A lone tryptophan sits at the heart of this site. It is the only one in the target, a broad aromatic surface that a binder can cover with nonpolar side chains, and it has basic residues for neighbors on the same face. The target is a Cro/Cl family transcriptional regulator from bacteria, a class of proteins best known for binding DNA. The binder is a 91-residue minibinder. Every structure here, and every gain, loss or tie, is a computed estimate; nothing has been measured.

The target sequence: MIKIHLRELMWEKNISAVQIQKETGIHATTVSRIINGKQQNLGLETLDKLCTVLDCKIQDLITYERVNK

The starting binder: SNSPEYYYQLEFMVDAGGRVLRAVEIFLAYSEKEREEALKIMAEEAERVRKKARKKGVKYMINVLEIEDYEELEEAAREANPKAFWDFLNQ

The tryptophan is target Trp11. In the starting model, binder Met13, Asp15, Val20, Lys59 and Met61 all pack against it. Around them, binder Glu11 pairs with target Arg7, Glu68 pairs with target Arg33, and Leu65 rests on target Ile35. Each variant below is compared with the incumbent, the best design so far, and replaces it only if it is predicted to bind better.

Tell me whether p.Asp15Glu, on strand 1, together with p.Glu79Arg, on helix 2, leaves the binder binding the target better or worse than the incumbent.

Worse, and by a large predicted margin, so the incumbent stays. Asp15 packs on target Trp11, while Glu79 has no steady partner. The model of the variant settles on no reliable pose, so its new contacts are unknown. Reversing a charge near a basic target surface may contribute, but the pair can't be split here.

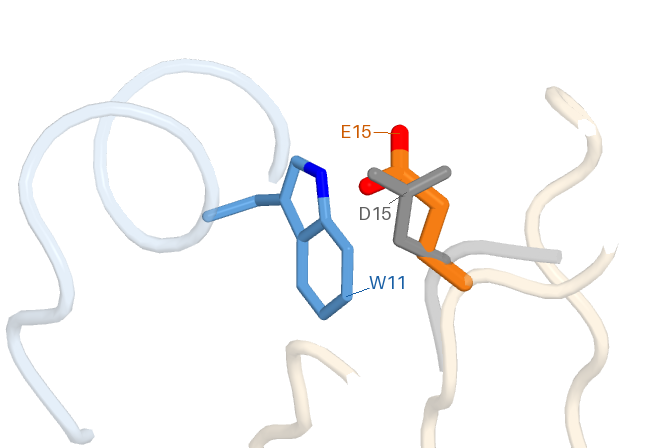
Close-up of p.Asp15Glu beside target Trp11, with the old side chain in gray, the new one in orange and the target residue in blue. Throughout, dashed lines are the polar contacts of just the one model drawn; the text goes by what most predictions agree on, which may be fewer bonds.

Is p.Lys59Ile, in a loop, combined with p.Glu71Arg, on helix 2, deleterious to binding of the target?

Yes, strongly deleterious by prediction, and the incumbent is kept. Lys59 hydrogen-bonds to the backbone of target Trp11 and packs on its ring; Glu71 only grazes target Lys38. No trustworthy pose emerges for the variant. Isoleucine's side chain cannot hydrogen-bond, and arginine would bring positive charge towards a lysine, so either replacement could plausibly hurt.

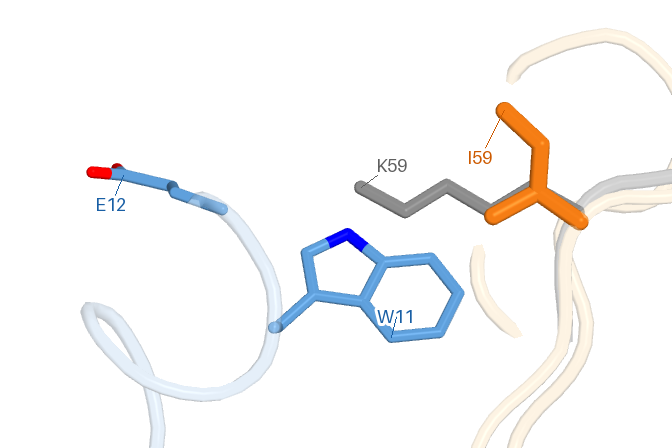
Close-up of p.Lys59Ile near target Trp11 and Glu12.

Can the variant with p.Met61Ile and p.Leu65Tyr, both on strand 3, out-bind the incumbent?

No, it is predicted to fall far short, and the incumbent remains. Met61 packs on target Met10, Trp11, Asn14 and Ile15, and Leu65 packs on target Ile35. The variant's pose is too uncertain to read. A shorter, branched side chain at 61 and a bulkier, partly polar one at 65 may both fit less well, though their shares are unknown.

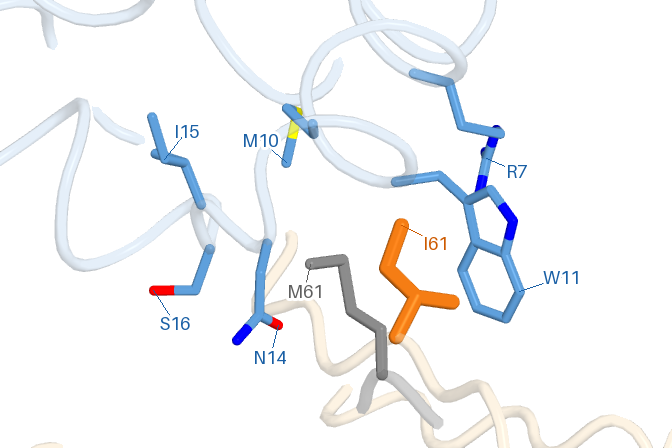
Close-up of p.Met61Ile among target Arg7, Met10, Trp11, Asn14, Ile15 and Ser16.

True or false: compared with the incumbent, p.Asp15Glu on its own changes binding to the target very little.

False; predicted binding deteriorates, though less drastically than when p.Glu79Arg came along. The incumbent holds. Both the old aspartate and the new glutamate pack on target Trp11, so the listed contacts don't explain the loss. The extra length may simply suit this spot less well.

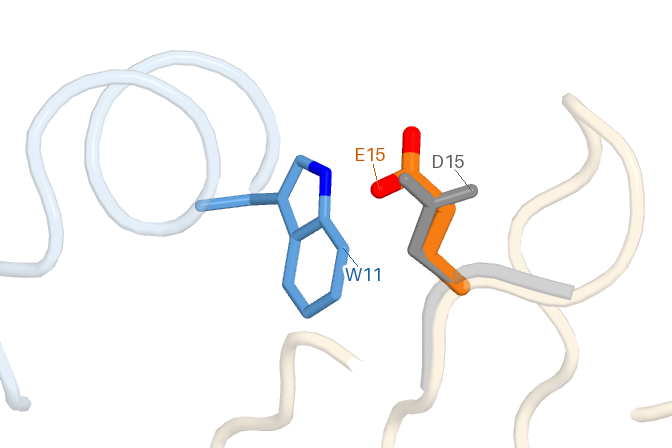
Close-up of p.Asp15Glu, made alone, beside target Trp11.

Tell me if p.Arg22Glu, on strand 2, with p.Asn63Lys, on strand 3, compromises binding.

Yes, binding is badly compromised in the prediction, and the incumbent stands. Arg22 packs on target Arg7 despite their like charges, so a glutamate there might look attractive on paper. Asn63 packs on target Ala17 and its side chain hydrogen-bonds to that residue's backbone. With no dependable pose for the variant, the cause is open; lysine's length and charge may disturb the snug contact at Ala17.

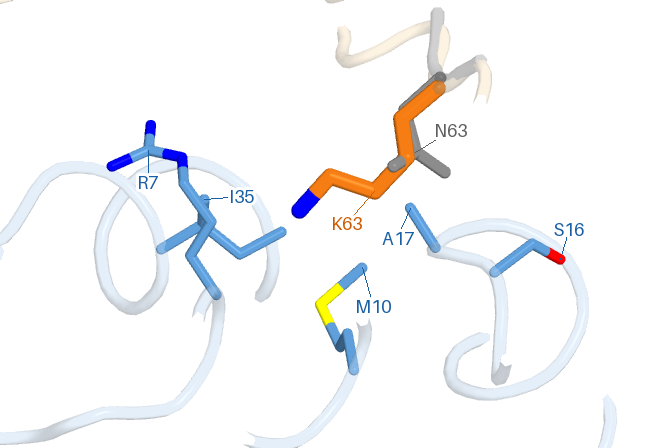
Close-up of p.Asn63Lys, laid onto the earlier design's pose, near target Arg7, Met10, Ser16, Ala17 and Ile35.

Would you be so kind as to tell me whether the p.Gln9Glu variant, altered on strand 1, binds the target more tightly or more loosely than the incumbent does?

More loosely, the model predicts, so the incumbent is retained. Residue 9 hydrogen-bonds to target Asn36 before and after. The differences lie on helix 2, where Glu72 gains a salt bridge with target Arg33 but loses its hydrogen bonds to Asn36 and to the backbone of Arg33, along with its packing on Asn36. The added negative charge may unsettle that neighboring arrangement.

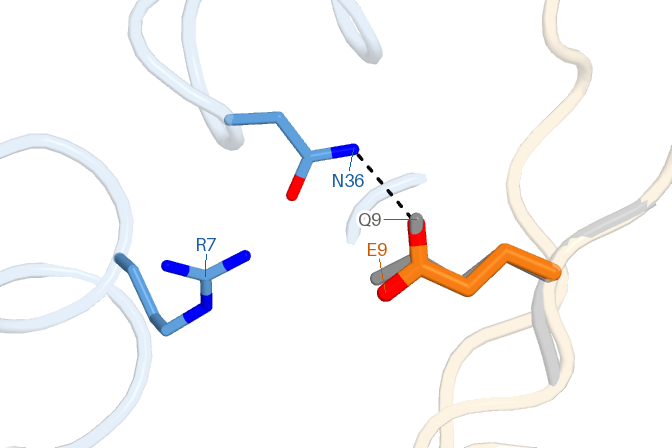
Close-up of p.Gln9Glu near target Arg7 and Asn36.

Tell me whether p.Glu68Gln, in the loop after strand 3, leaves the binder binding the target better or worse than the incumbent.

Worse, according to the prediction; the incumbent stays put. Glu68 packs on target Thr29, hydrogen-bonds to it, and forms a salt bridge with target Arg33. Gln68 keeps only the packing. Glutamine is nearly the same size but carries no charge, so the missing attraction to arginine is a likely reason.

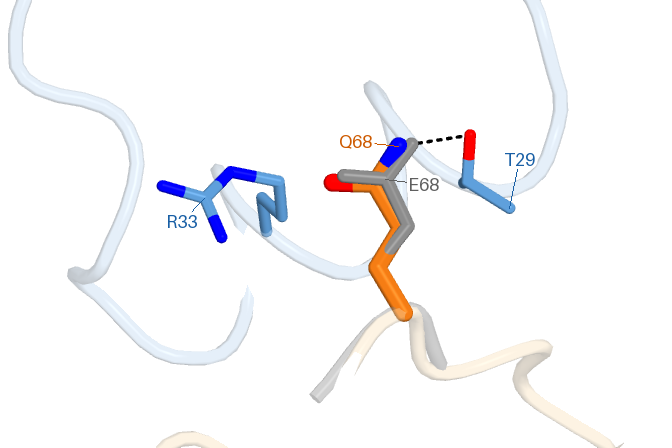
Close-up of p.Glu68Gln near target Thr29 and Arg33.

Is the strand 3 pair p.Tyr60Trp and p.Met61Gln deleterious to binding of the target?

Yes, it is predicted to be deleterious, and the incumbent carries on. Residue 60 touches target Trp11 and Asn14 only lightly, as tyrosine or as tryptophan. Gln61 hydrogen-bonds to the backbone of target Met10 and Ile15 and still packs on Trp11, but Met61's packing on Met10, Asn14 and Ile15 is gone. Swapping nonpolar contact for polar contact looks like a poor trade here, if residue 61 is the cause.

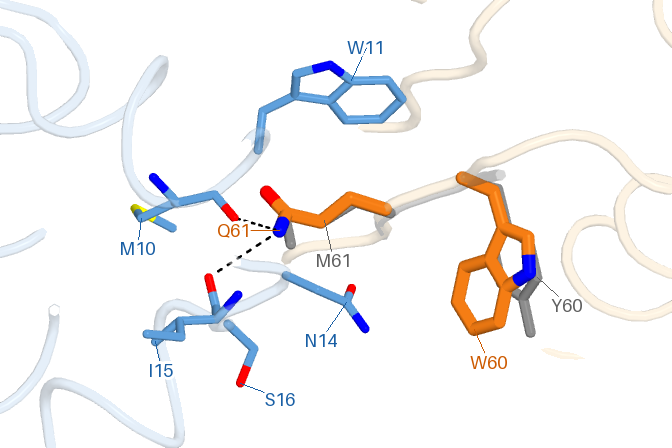
Close-up of p.Met61Gln and p.Tyr60Trp near target Met10, Trp11, Asn14, Ile15 and Ser16.

Can the p.Asn63His variant, altered on strand 3, out-bind the incumbent?

No, it is expected to fall short, leaving the incumbent in place. Asn63's hydrogen bond to the backbone of target Ala17 disappears, and His63 makes only faint contact with Met10, Ile15, Ser16 and Ala17. On helix 2, Glu72 trades its contacts with Asn36 and the backbone of Arg33 for a salt bridge with Arg33, and Glu75 gains one with Lys38. Those gains seem not to repay the loss at Ala17, perhaps because the ring is bulkier than asparagine.

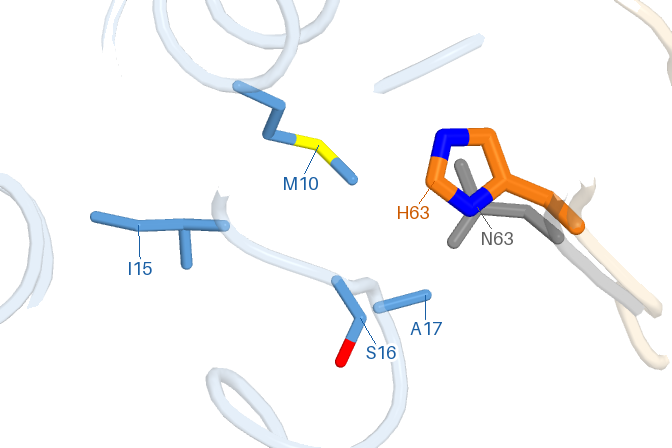
Close-up of p.Asn63His near target Met10, Ile15, Ser16 and Ala17.

True or false: compared with the incumbent, p.Glu11Tyr, on strand 1, plus p.Glu66Ala, on strand 3, changes binding to the target very little.

False; predicted binding deteriorates sharply, and the incumbent survives. Glu11 packs on target Arg7 and forms a salt bridge with it. Glu66 packs on target Ala28, while its backbone hydrogen-bonds to Ser32. The variant yields no pose worth interpreting. Tyrosine cannot replace glutamate's charge opposite arginine, which may matter most, but the pair leaves that unproven.

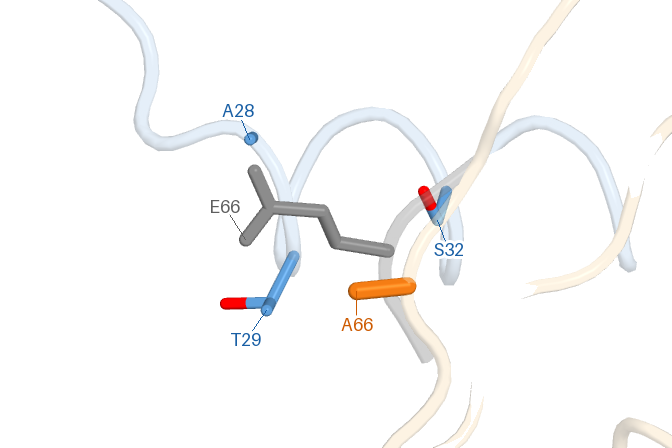
Close-up of p.Glu66Ala, laid onto the earlier design's pose, near target Ala28, Thr29 and Ser32.

Tell me if p.Asn63Gln, on strand 3, with p.Glu79Gln, on helix 2, compromises binding.

No, binding is predicted to stay intact, at about the same level; a tie does not displace the incumbent. Gln63 keeps the hydrogen bond to the backbone of target Ala17 but not the packing. Gln79 gains hydrogen bonds to target Arg7 and to the backbone of Asn36, and Glu71 now packs on Lys38 and forms a salt bridge with it, while Met61 loses its packing on Met10. Gains and losses may roughly cancel.

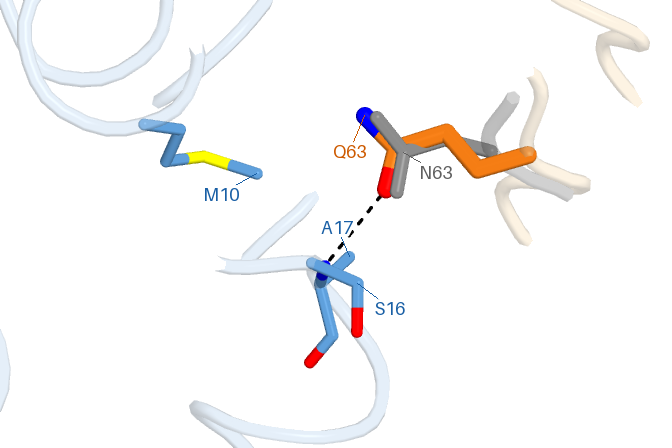
Close-up of p.Asn63Gln near target Met10, Ser16 and Ala17.

Would you be so kind as to tell me whether the variant carrying p.Leu65Glu, on strand 3, and p.Ile67Leu, in the loop just after, binds the target more tightly or more loosely than the incumbent does?

Much more loosely, by prediction, and the incumbent is unchanged. Leu65 packs on target Ile35, whereas Ile67 only brushes Ser32 and Asn36. The variant's pose can't be relied on. Putting a charged side chain against isoleucine is the likelier fault, since leucine for isoleucine is a mild replacement.

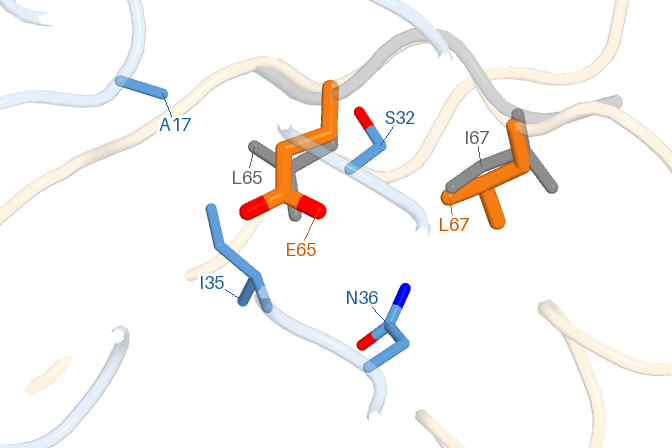
Close-up of p.Leu65Glu and p.Ile67Leu, laid onto the earlier design's pose, near target Ala17, Ser32, Ile35 and Asn36.

Tell me whether p.Tyr60Trp alone, on strand 3, leaves the binder binding the target better or worse than the incumbent.

Neither; predicted binding looks about equal, and the incumbent stays. Both aromatic side chains touch target Trp11 and Asn14 only lightly, and the one listed change is a new salt bridge between Glu75 and target Lys38. Since this replacement is harmless alone, the earlier loss alongside p.Met61Gln points towards the glutamine.

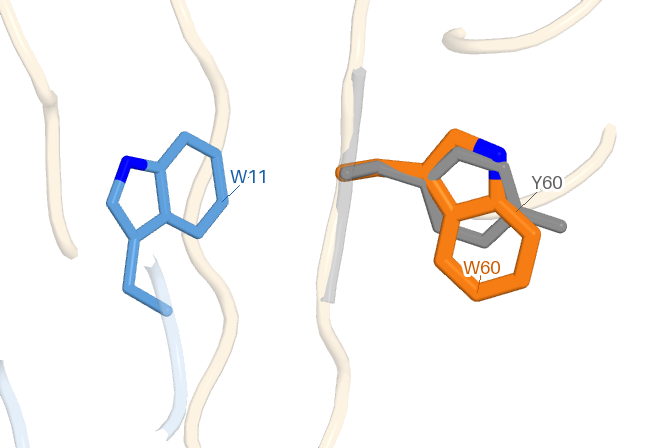
Close-up of p.Tyr60Trp, made alone, near target Trp11.

Is p.Asn81Asp, in a loop away from the interface, deleterious to binding of the target?

No; it is predicted to be advantageous, and this variant becomes the new incumbent. Neither asparagine nor aspartate has a steady target contact, so the interface doesn't explain the gain. The added negative charge might help at a distance, given the basic residues at the site, but that is only a guess.

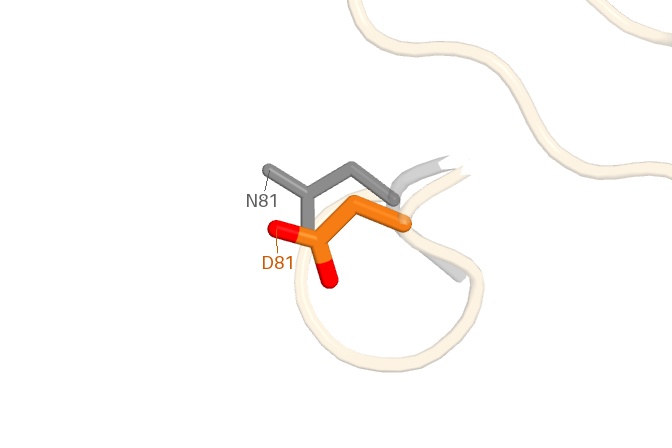
Close-up of p.Asn81Asp, with no target residue near enough to be drawn.

Can the variant that adds p.Glu66Leu, on strand 3, and p.Pro82Ser, on helix 3, out-bind the incumbent?

Yes, the prediction says it can, and both replacements are carried forward with Asp81. Glu66 packs on target Thr29 in this incumbent; Leu66 packs on Ala28 as well, and the residue's backbone keeps its hydrogen bond to Ser32. Residue 82 touches nothing on the target either way. Elsewhere, Glu75 gains a salt bridge with Lys38 and Glu11 loses its packing on Arg7. Leucine's nonpolar contact with alanine plausibly helps, though the serine's share is unknown.

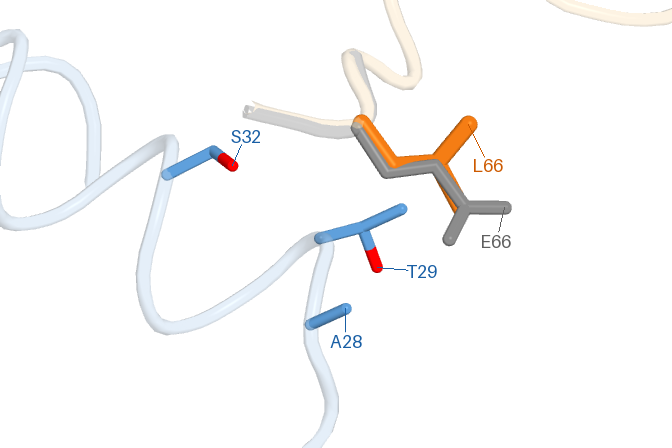
Close-up of p.Glu66Leu near target Ala28, Thr29 and Ser32.

True or false: compared with the incumbent, p.Gln9Glu, on strand 1, joined by p.Ile67Ala, in the loop after strand 3, changes binding to the target very little.

False; predicted binding improves, and this variant takes over as incumbent. Glu9 keeps the hydrogen bond to target Asn36, and Ala67 gives up only light touches on Thr29, Ser32 and Asn36. Leu65 now also packs on Ser32, Glu68 shifts its packing from Thr29 to Arg33, and Glu72 exchanges packing on Arg33 for a salt bridge; Leu66 loses its packing on Ala28. The smaller alanine may give this region room to adjust. p.Gln9Glu fared worse alone in the starting design, so its effect may depend on its surroundings.

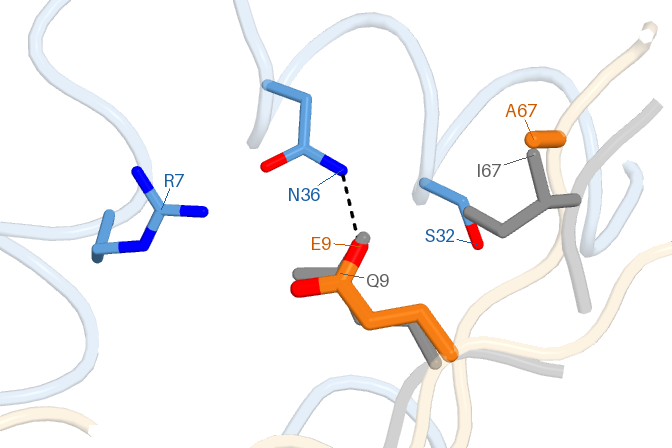
Close-up of p.Gln9Glu and p.Ile67Ala near target Arg7, Ser32 and Asn36.

Tell me if p.Glu68Gln, in the loop after strand 3, with p.Glu72Pro, on helix 2, compromises binding.

Yes, predicted binding is severely compromised, and the incumbent stays. Glu68 packs on target Arg33 and forms a salt bridge with it; Gln68 hydrogen-bonds to Arg33 and packs on Thr29 instead. Glu72's salt bridge with Arg33 vanishes, and Pro72 scarcely reaches Lys38. Leu65 also loses its packing on Ser32. Two negative charges facing basic residues are lost together, which probably matters, and proline often disrupts a helix.

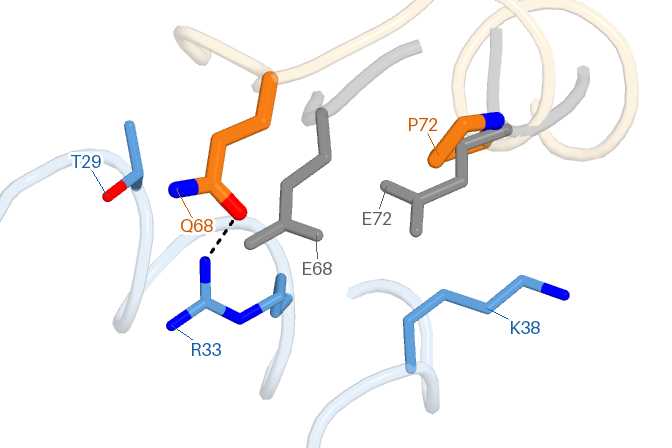
Close-up of p.Glu68Gln and p.Glu72Pro near target Thr29, Arg33 and Lys38.

Would you be so kind as to tell me whether the p.Phe27Tyr variant, altered on strand 2, binds the target more tightly or more loosely than the incumbent does?

Neither; it is predicted to bind about as well, so the incumbent keeps its place. Residue 27 has no steady target contact in either form, and the replacement adds just one hydroxyl to an aromatic ring, which fits a neutral result.

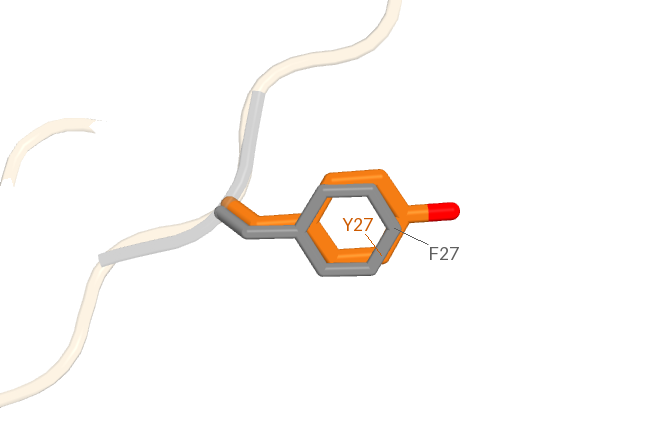
Close-up of p.Phe27Tyr, with no target residue near enough to be drawn.

The overall best is therefore the incumbent with Glu9, Leu66, Ala67, Asp81 and Ser82, predicted to bind far better than the starting design.

The final binder: SNSPEYYYELEFMVDAGGRVLRAVEIFLAYSEKEREEALKIMAEEAERVRKKARKKGVKYMINVLLAEDYEELEEAAREADSKAFWDFLNQ

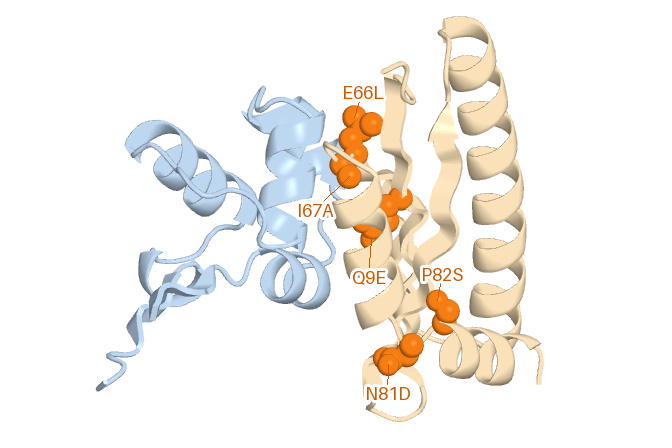
The whole final complex, with the target in pale blue, the binder in pale orange and the side chains that differ from the start as orange spheres.

What does this target want from a binder? Around Trp11, the predictions favor a long, nonpolar methionine at 61 and aspartate rather than glutamate at 15. Lys59 also seems worth keeping, though its only replacement was tested in a pair. At 65, leucine suits Ile35; tyrosine and glutamate both appear in variants that fare far worse, again with partners. Position 63 needs a modest, uncharged polar side chain that can hydrogen-bond to the backbone of Ala17: asparagine does this, glutamine seems tolerable, and histidine does not hold the contact.

Around the basic residues, the predictions favor negative charge: Glu11 towards Arg7, Glu68 and Glu72 towards Arg33, and Glu75 towards Lys38. The evidence is clearest at 68, where glutamine alone weakens predicted binding. Arginine at 71 or 79, and proline at 72, are best avoided, with the caution that each was tried only in company. Charge is not a complete guide, however: Arg22 sits beside Arg7, yet the variant that reverses its charge does badly.

Leucine at 66 and the Glu9 and Ala67 pair belong to improved designs, but their separate contributions remain unsettled. Away from the contacts, Asp81 helps for no visible reason, a reminder that the interface doesn't account for every predicted gain.